# Fitting a helical minibinder to a Rhizobium DUF6894 protein

How can a small protein grip a surface where greasy side chains lie among charges of both signs? Covering nonpolar atoms favors association, but charged groups that lose their water need partners in return. This site on a DUF6894 domain-containing protein from Rhizobium poses that problem to a 66-residue minibinder with two helices. All structures and binding effects here are computed, not measured.

Target: MSLYYFHVVGQKSKIEDLEGTDCADLGAATAEAIANARDLMAHAIRQGRDRSSRSIEVRDADGTIVLTVPFRQAISEAE

Starting binder: MDEDLVRAIRRRARLFRKYVRSLVRRFRNRGDDDDDDEDDILDDLMDLFAALLNALARLIRAAARQ

A model of the two together, with the target as the first chain:
């Protein structure tokens, strides 16, 4: 288990994760980031808002960015 | 019991706490020019709060049937 921090990053703002979440590995952290992105987009859509330009920035305990998940990549795009 | 529902509630609560902390920090730093971010944070907070209440209500109803 390792502690990962899931920040919500937008063009003007960053919502910092100061608490962190224990994940078994980077794959689990990726799934958590995707779930966070999907939750935020789904809640915003119900209110008629598009938050898909944000990203989840995942950092490890050392502060190193190990993953960035754009909200759009948490869902499939049909074109 | 409903472990998936409990995990979903925990995730939403963590998101909610992140947003509350960010909002409190911005109110304390009210001298800055970034007022537009506060509206987005408040909108997301209200959405997360409603989602938390709905999930909690489902959990309470499931438990009440026991």
């Amino acid at each position: 288990m390792s502690l990962y921090y899931f920040h919500v990053v937008g063009q003007k703002s960053k919502i910092e994760d100061l608490e962190g979440t224990d994940c078994a590995d980077l794959g689990a952290a990726t799934a958590e980031a995707i779930a966070n992105a999907r939750d935020l987009m789904a809640h915003a859509i119900r209110q008629g808002r598009d938050r898909s330009s944000r990203s989840i920035e995942v950092r490890d305990a050392d502060g190193t960015i190990v993953l960035t998940v754009p909200f759009r990549q948490a869902i499939s795009e049909a074109e | 019991m409903d472990e998936d529902l409990v995990r979903a509630i925990r995730r939403r609560a963590r998101l909610f706490r992140k947003y509350v902390r960010s909002l409190v920090r911005r109110f304390r730093n009210r001298g800055d020019d970034d007022d537009d971010d506060e509206d987005d944070i408040l909108d997301d907070l209200m959405d997360l709060f409603a989602a938390l209440l709905n999930a909690l209500a489902r959990l309470i109803r499931a438990a009440a049937r026991q």

Every change is made in the binder, and each trial is compared with the template, the best design so far.

## The target's strand edge and basic loop

What happens when K18M and D40E enter the starting design? The modelled interface improves, and both changes join the template. Binder Lys18 hydrogen-bonds to the backbone of target Phe6; Met18 gives that up but adds nonpolar contact with target Ile15. On the second helix, the longer Glu40 keeps the salt bridge to target Arg51 and also reaches target Arg54. Either change could account for the gain.

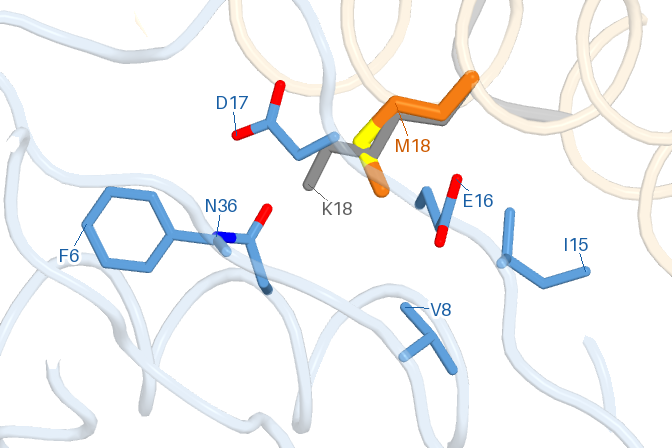
K18M near target Phe6, Ile15 and Asp17, with the old side chain gray, the new one orange and target residues blue. Here and below, any dashes link polar atoms that lie close in one sampled model; a bond that most other predictions lack is treated as absent in the text.

How does the pair R17E and M18G fare? It ranks far worse, with no reliable placement of the binder. Binder Arg17 pairs with target Glu19, which a glutamate would probably repel. Glycine removes the side chain covering target Ile15 and Asp17, and may loosen the helix.

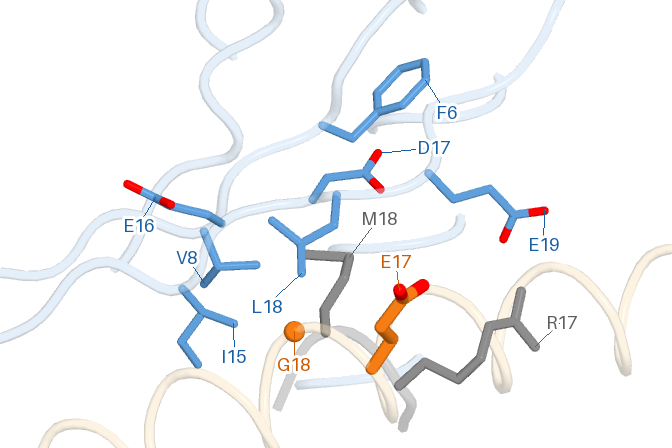
M18G and R17E near target Ile15, Asp17 and Glu19.

What about L15V, R26K, D37G and E40N together? Predicted binding is much weaker, and the model cannot settle on a complex. Neutral Asn40 cannot replace the salt bridges from binder Glu40 to target Arg51 and Arg54. Valine may fall short of target Leu40, and glycine drops a contact with target Ser13. Binder Arg26 only grazes the target, so its replacement is a less obvious suspect.

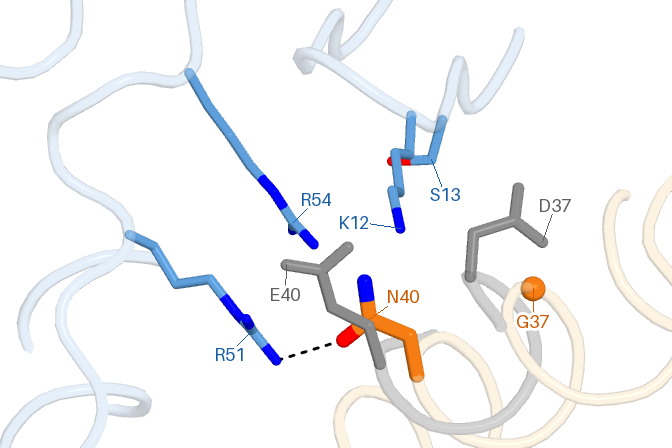
E40N and D37G with target Lys12, Ser13, Arg51 and Arg54.

## The nonpolar patch and its surroundings

What is the effect of Y19F, D37V, D43Q and N54D? The set is predicted to be beneficial and is carried forward. Binder Phe19 loses tyrosine's hydrogen bond to target Arg54 but touches target Val8 as well as Ile15 and Leu40, a nonpolar setting that plausibly suits a plain ring. Binder Val37 rests against target Lys12, while Gln43 trades a salt bridge with target Arg49 for a hydrogen bond to Arg51. Binder Asp54 has no lasting contact. No single change can claim the credit.

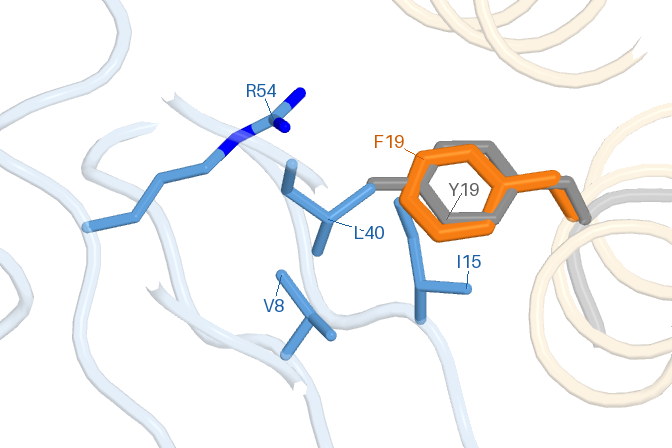
Y19F among target Val8, Ile15, Leu40 and Arg54.

Where do R11K, F19M, E40F and D44M lead? The design ranks far worse and has no dependable bound arrangement. Binder Glu40 and Asp44 supply the negative charge facing target Arg51 and Arg54, which nonpolar replacements cannot do. Methionine also removes the ring from the nonpolar patch, and lysine may not span target Glu32 and Asp39 as binder Arg11 does.

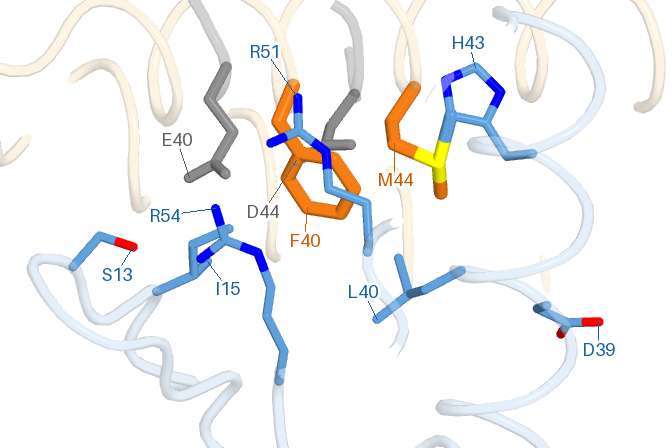
E40F and D44M near target His43, Arg51 and Arg54.

What do S22E and D34P do? Predicted binding is stronger, and both enter the template. Binder Glu22 touches target Ile15, as serine does, and position 34 has no steady contact either way. Elsewhere, binder Arg14 settles against target Asp17 and Glu19, while Arg25 loses its salt bridge to target Glu16. Proline might stiffen the binder's loop, but the contacts offer no clear explanation.

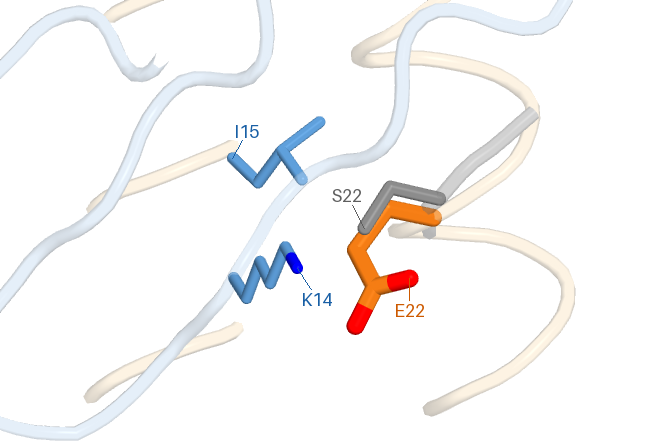
S22E beside target Lys14 and Ile15.

How does the binder respond to R14Y, F19T, D44E and L48V? The modelled interface deteriorates sharply, and the binder shifts position. Its Tyr14 finds target Phe6 and Leu40 but cannot keep arginine's salt bridge to Asp17. Binder Thr19 and Val48 leave the nonpolar patch, and Glu44 pairs with target Arg49 in place of Arg51 and Arg54. The new contacts apparently do not repay the loss of the old ones.

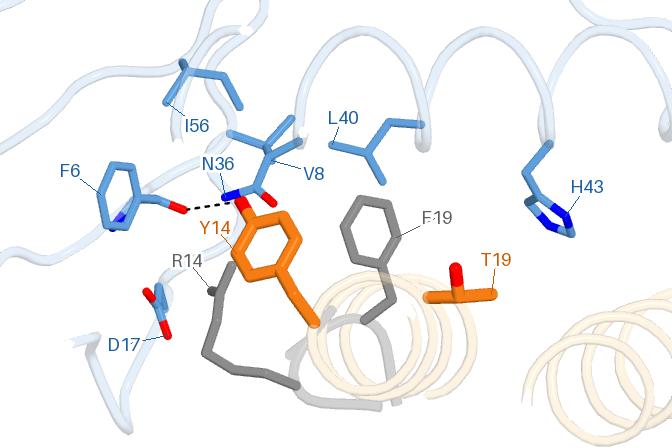
R14Y and F19T with target Phe6, Val8, Asp17, Leu40 and His43.

## The acidic face of the target's helix

What follows from R11E and R21Q? The pair is predicted to be strongly deleterious. Binder Arg11 forms salt bridges with target Glu32 and Asp39; Glu11 hydrogen-bonds to target Asn36 but sits close to the like charge of Asp39. Binder Gln21 exchanges contact with target Leu18 for a hydrogen bond to Glu19. The charge reversal is the likelier cause, although it is not tested alone.

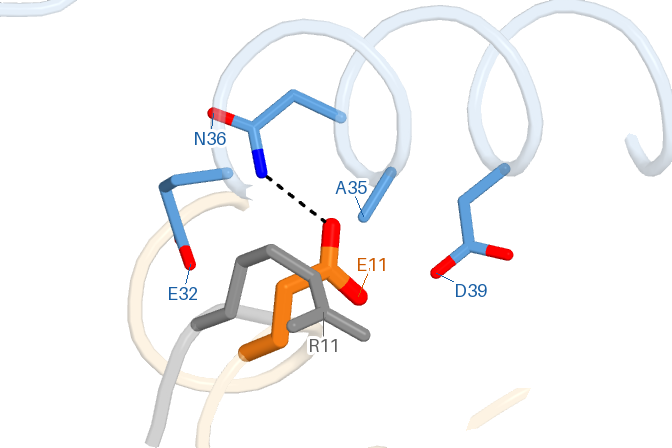
R11E facing target Glu32, Ala35, Asn36 and Asp39.

How do R11D, V37T, I41P and A50Q compare with the template? They rank far worse, leaving the binding position uncertain. Aspartate again offers negative charge to the target's acidic helix face. Proline probably disrupts the binder's second helix where Ile41 meets target Ile15. The other changes add polarity near target Lys12 and His43, with effects that cannot be separated.

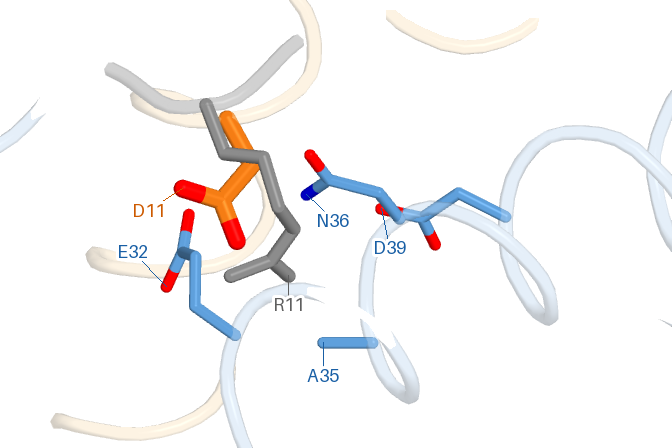
R11D with target Glu32, Asn36 and Asp39.

## Around the target's Ile15 and His43

What comes of F19N, D36W, D47A and A50V? Predicted binding is weaker. Small, polar Asn19 only brushes target Ile15, leaving Val8 and Leu40 without the binder's ring. Binder Trp36 and Ala47 forfeit salt bridges to target Lys12 and Arg49, respectively, and Val50 finds no steady partner. Lost packing and lost charge pairing may both contribute.

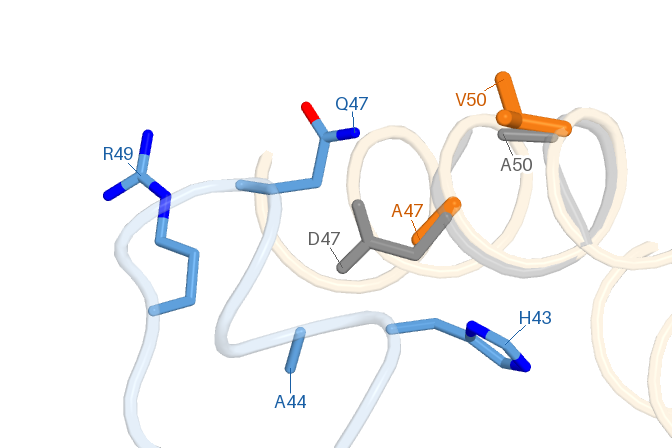
D47A and A50V near target His43, Gln47 and Arg49.

What is predicted for R17L, F19L, I41M and L48Q? The set is very harmful in the model, which yields no trustworthy complex. Leu17 cannot form the salt bridge to target Glu19. The other changes all affect binder residues covering target Val8, Ile15 or Leu40. Leucine and methionine remain greasy but differ in shape, and glutamine brings an amide to a spot that probably prefers hydrocarbon.

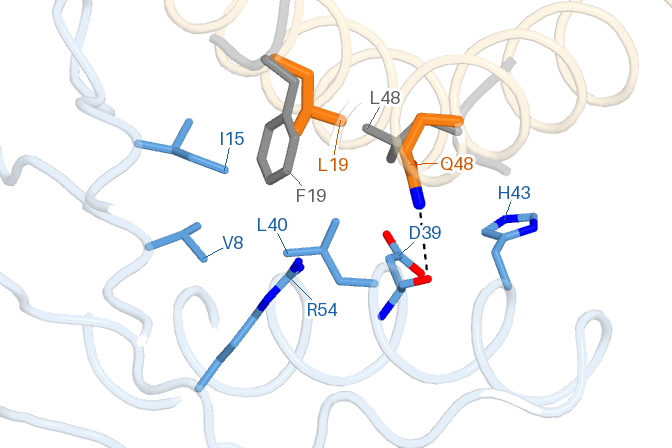
F19L and L48Q around target Val8, Ile15, Leu40 and His43.

What results from V6T, F49Q, A50L and I60R? The modelled interface improves, and this design becomes the template. Binder Ala50 scarcely reaches target His43, whereas Leu50 lies against it. Nearby, binder Asp54 gains a hydrogen bond to that histidine, and Asp47 touches target Ala44. The remaining changes make positions without steady target contact more polar. Better coverage of the histidine is a plausible explanation, though not an isolated one.

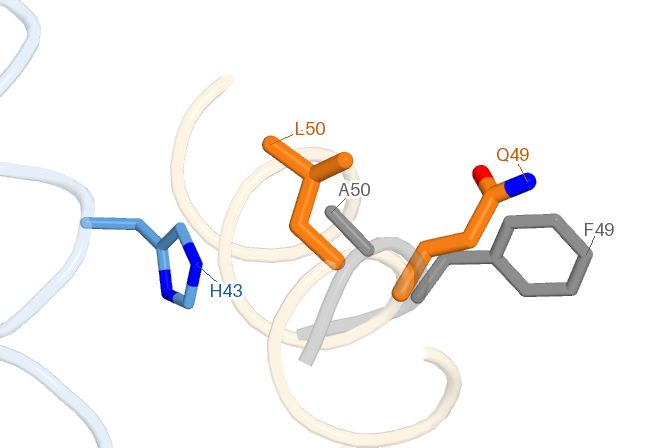
A50L and F49Q, shown with target His43.

Do V24L and D39E make a difference? They are predicted to be neutral, and the template stays as it is. Neither binder position holds a lasting target contact before or after, and each keeps its chemical character.

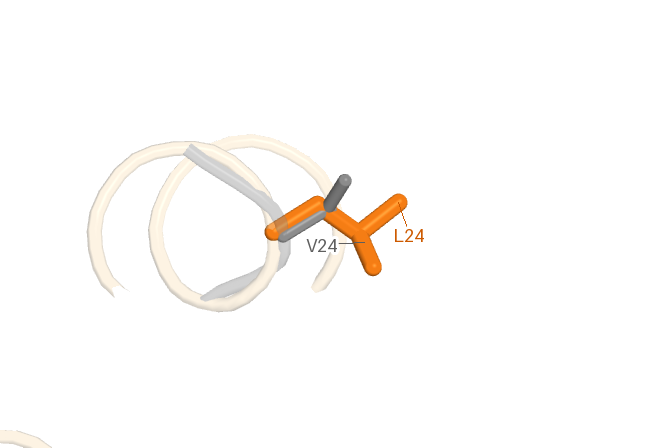
V24L, with no target residue close enough to be drawn.

Do D33V and I41L make a difference? The pair is predicted to be harmless but brings no clear gain, so it is not kept. Binder Leu41 meets target Ile15 just as isoleucine does, suggesting some freedom of nonpolar shape here. Position 33, in the binder's loop, has no steady partner.

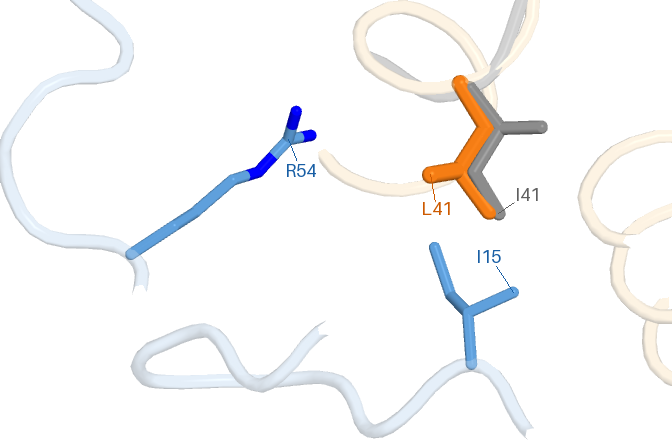
I41L beside target Ile15 and Arg54.

What happens when I41L comes with E22T, D35E and V37E? The design ranks far worse. Binder Thr22 and Leu41 still touch target Ile15, Glu37 touches target Lys12 and Ser13, and Glu35 has no steady contact. Farther off, binder Arg14 leaves target Asp17 and Glu19 and pairs with Glu32. Since I41L is tolerated in the previous trial, suspicion falls on its companions, but the local contacts do not explain so large a drop.

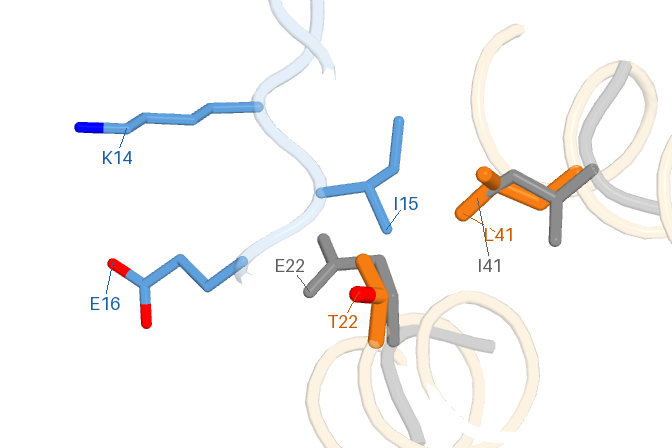
E22T and I41L near target Lys14, Ile15 and Glu16.

## Along the target's helix, from Glu32 to His43

How do R11N, R12H, L15M and L48V fare? Together they are predicted to be deleterious. Binder Asn11 and His12 make hydrogen bonds to target Glu32 and His43, respectively, but the arginines' salt bridges are gone. Binder Met15 keeps contact with target Leu40 while losing Asn36, and the shorter Val48 hardly reaches that leucine. Both charge matching and nonpolar coverage appear to suffer.

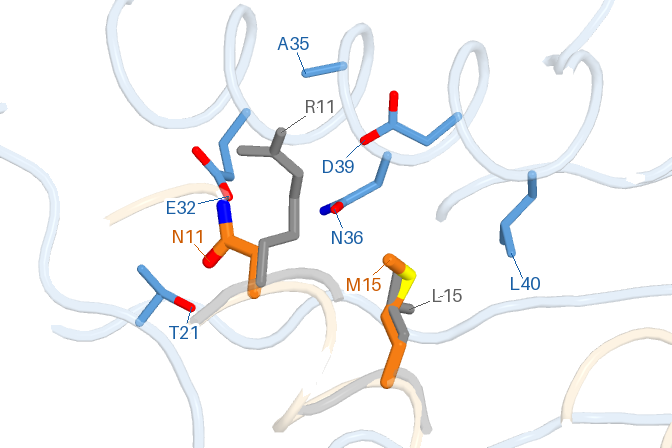
R11N and L15M with target Glu32, Asn36, Asp39 and Leu40.

What is the outcome of R7Y, R11H, L48F and L50V? Predicted binding is much weaker. Binder His11 hydrogen-bonds to target Glu32, Asn36 and Asp39, and Tyr7 also bonds to Glu32, but a mostly neutral histidine probably cannot stand in for arginine's charge. Binder Phe48 touches target Leu40 and His43, while Val50 loses hold of His43. A design can gain hydrogen bonds and still rank worse.

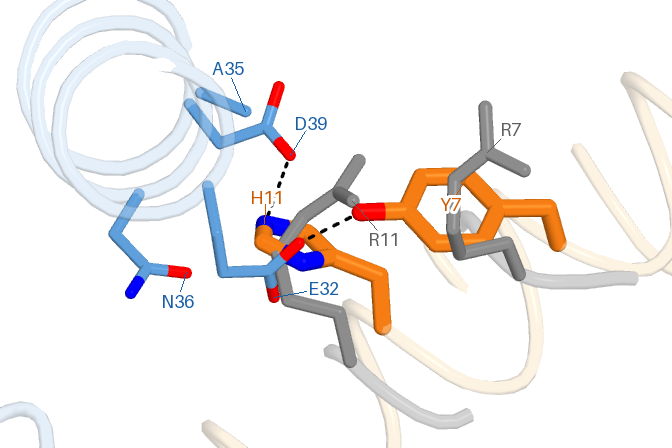
R11H and R7Y facing target Glu32, Asn36 and Asp39.

## What the target wants from a binder

The best design is the template formed in the twelfth trial. It ranks far better than the start, has a confidently predicted interface, and carries V6T, K18M, Y19F, S22E, D34P, D37V, D40E, D43Q, F49Q, A50L, N54D and I60R.

Final binder: MDEDLTRAIRRRARLFRMFVRELVRRFRNRGDDPDDVEDEILQDLMDLQLALLDALARLRRAAARQ

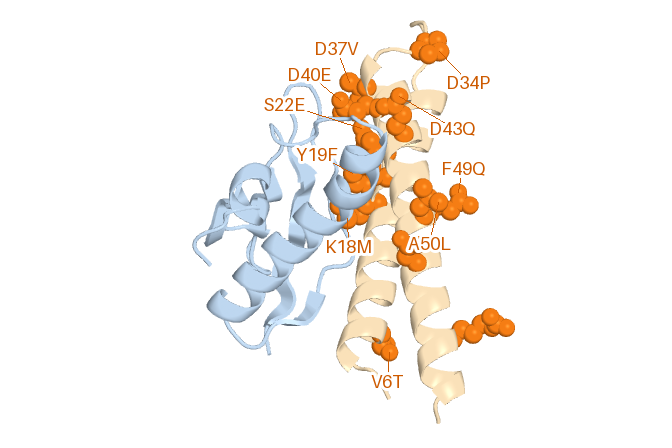
The whole final complex, with the target pale blue, the binder pale orange and side chains that differ from the start as orange spheres.

The predictions favor a nonpolar center flanked by matched charges, although changes made in groups leave each position's share uncertain. At the center, binder Phe19 covers target Val8, Ile15 and Leu40, supported by Leu15, Met18, Leu48 and isoleucine or leucine at position 41. Binder Leu50 and Asp54 extend the interface to target His43.

On the first helix, the predictions favor arginines: binder positions 11 and 12 for the acidic face formed by target Glu32 and Asp39, and 14, 17 and 21 for target Asp17 and Glu19. On the second, they favor acids: binder Glu40, Asp44 and Asp47 for target Arg49, Arg51 and Arg54.

They weigh against replacing binder Arg11, especially with an acid, removing the aromatic ring at 19, shrinking or adding polarity to Leu48, and stripping charge from the acids that face the target's arginines. Glycine and proline within the binder's helices also appear only in designs that rank far worse.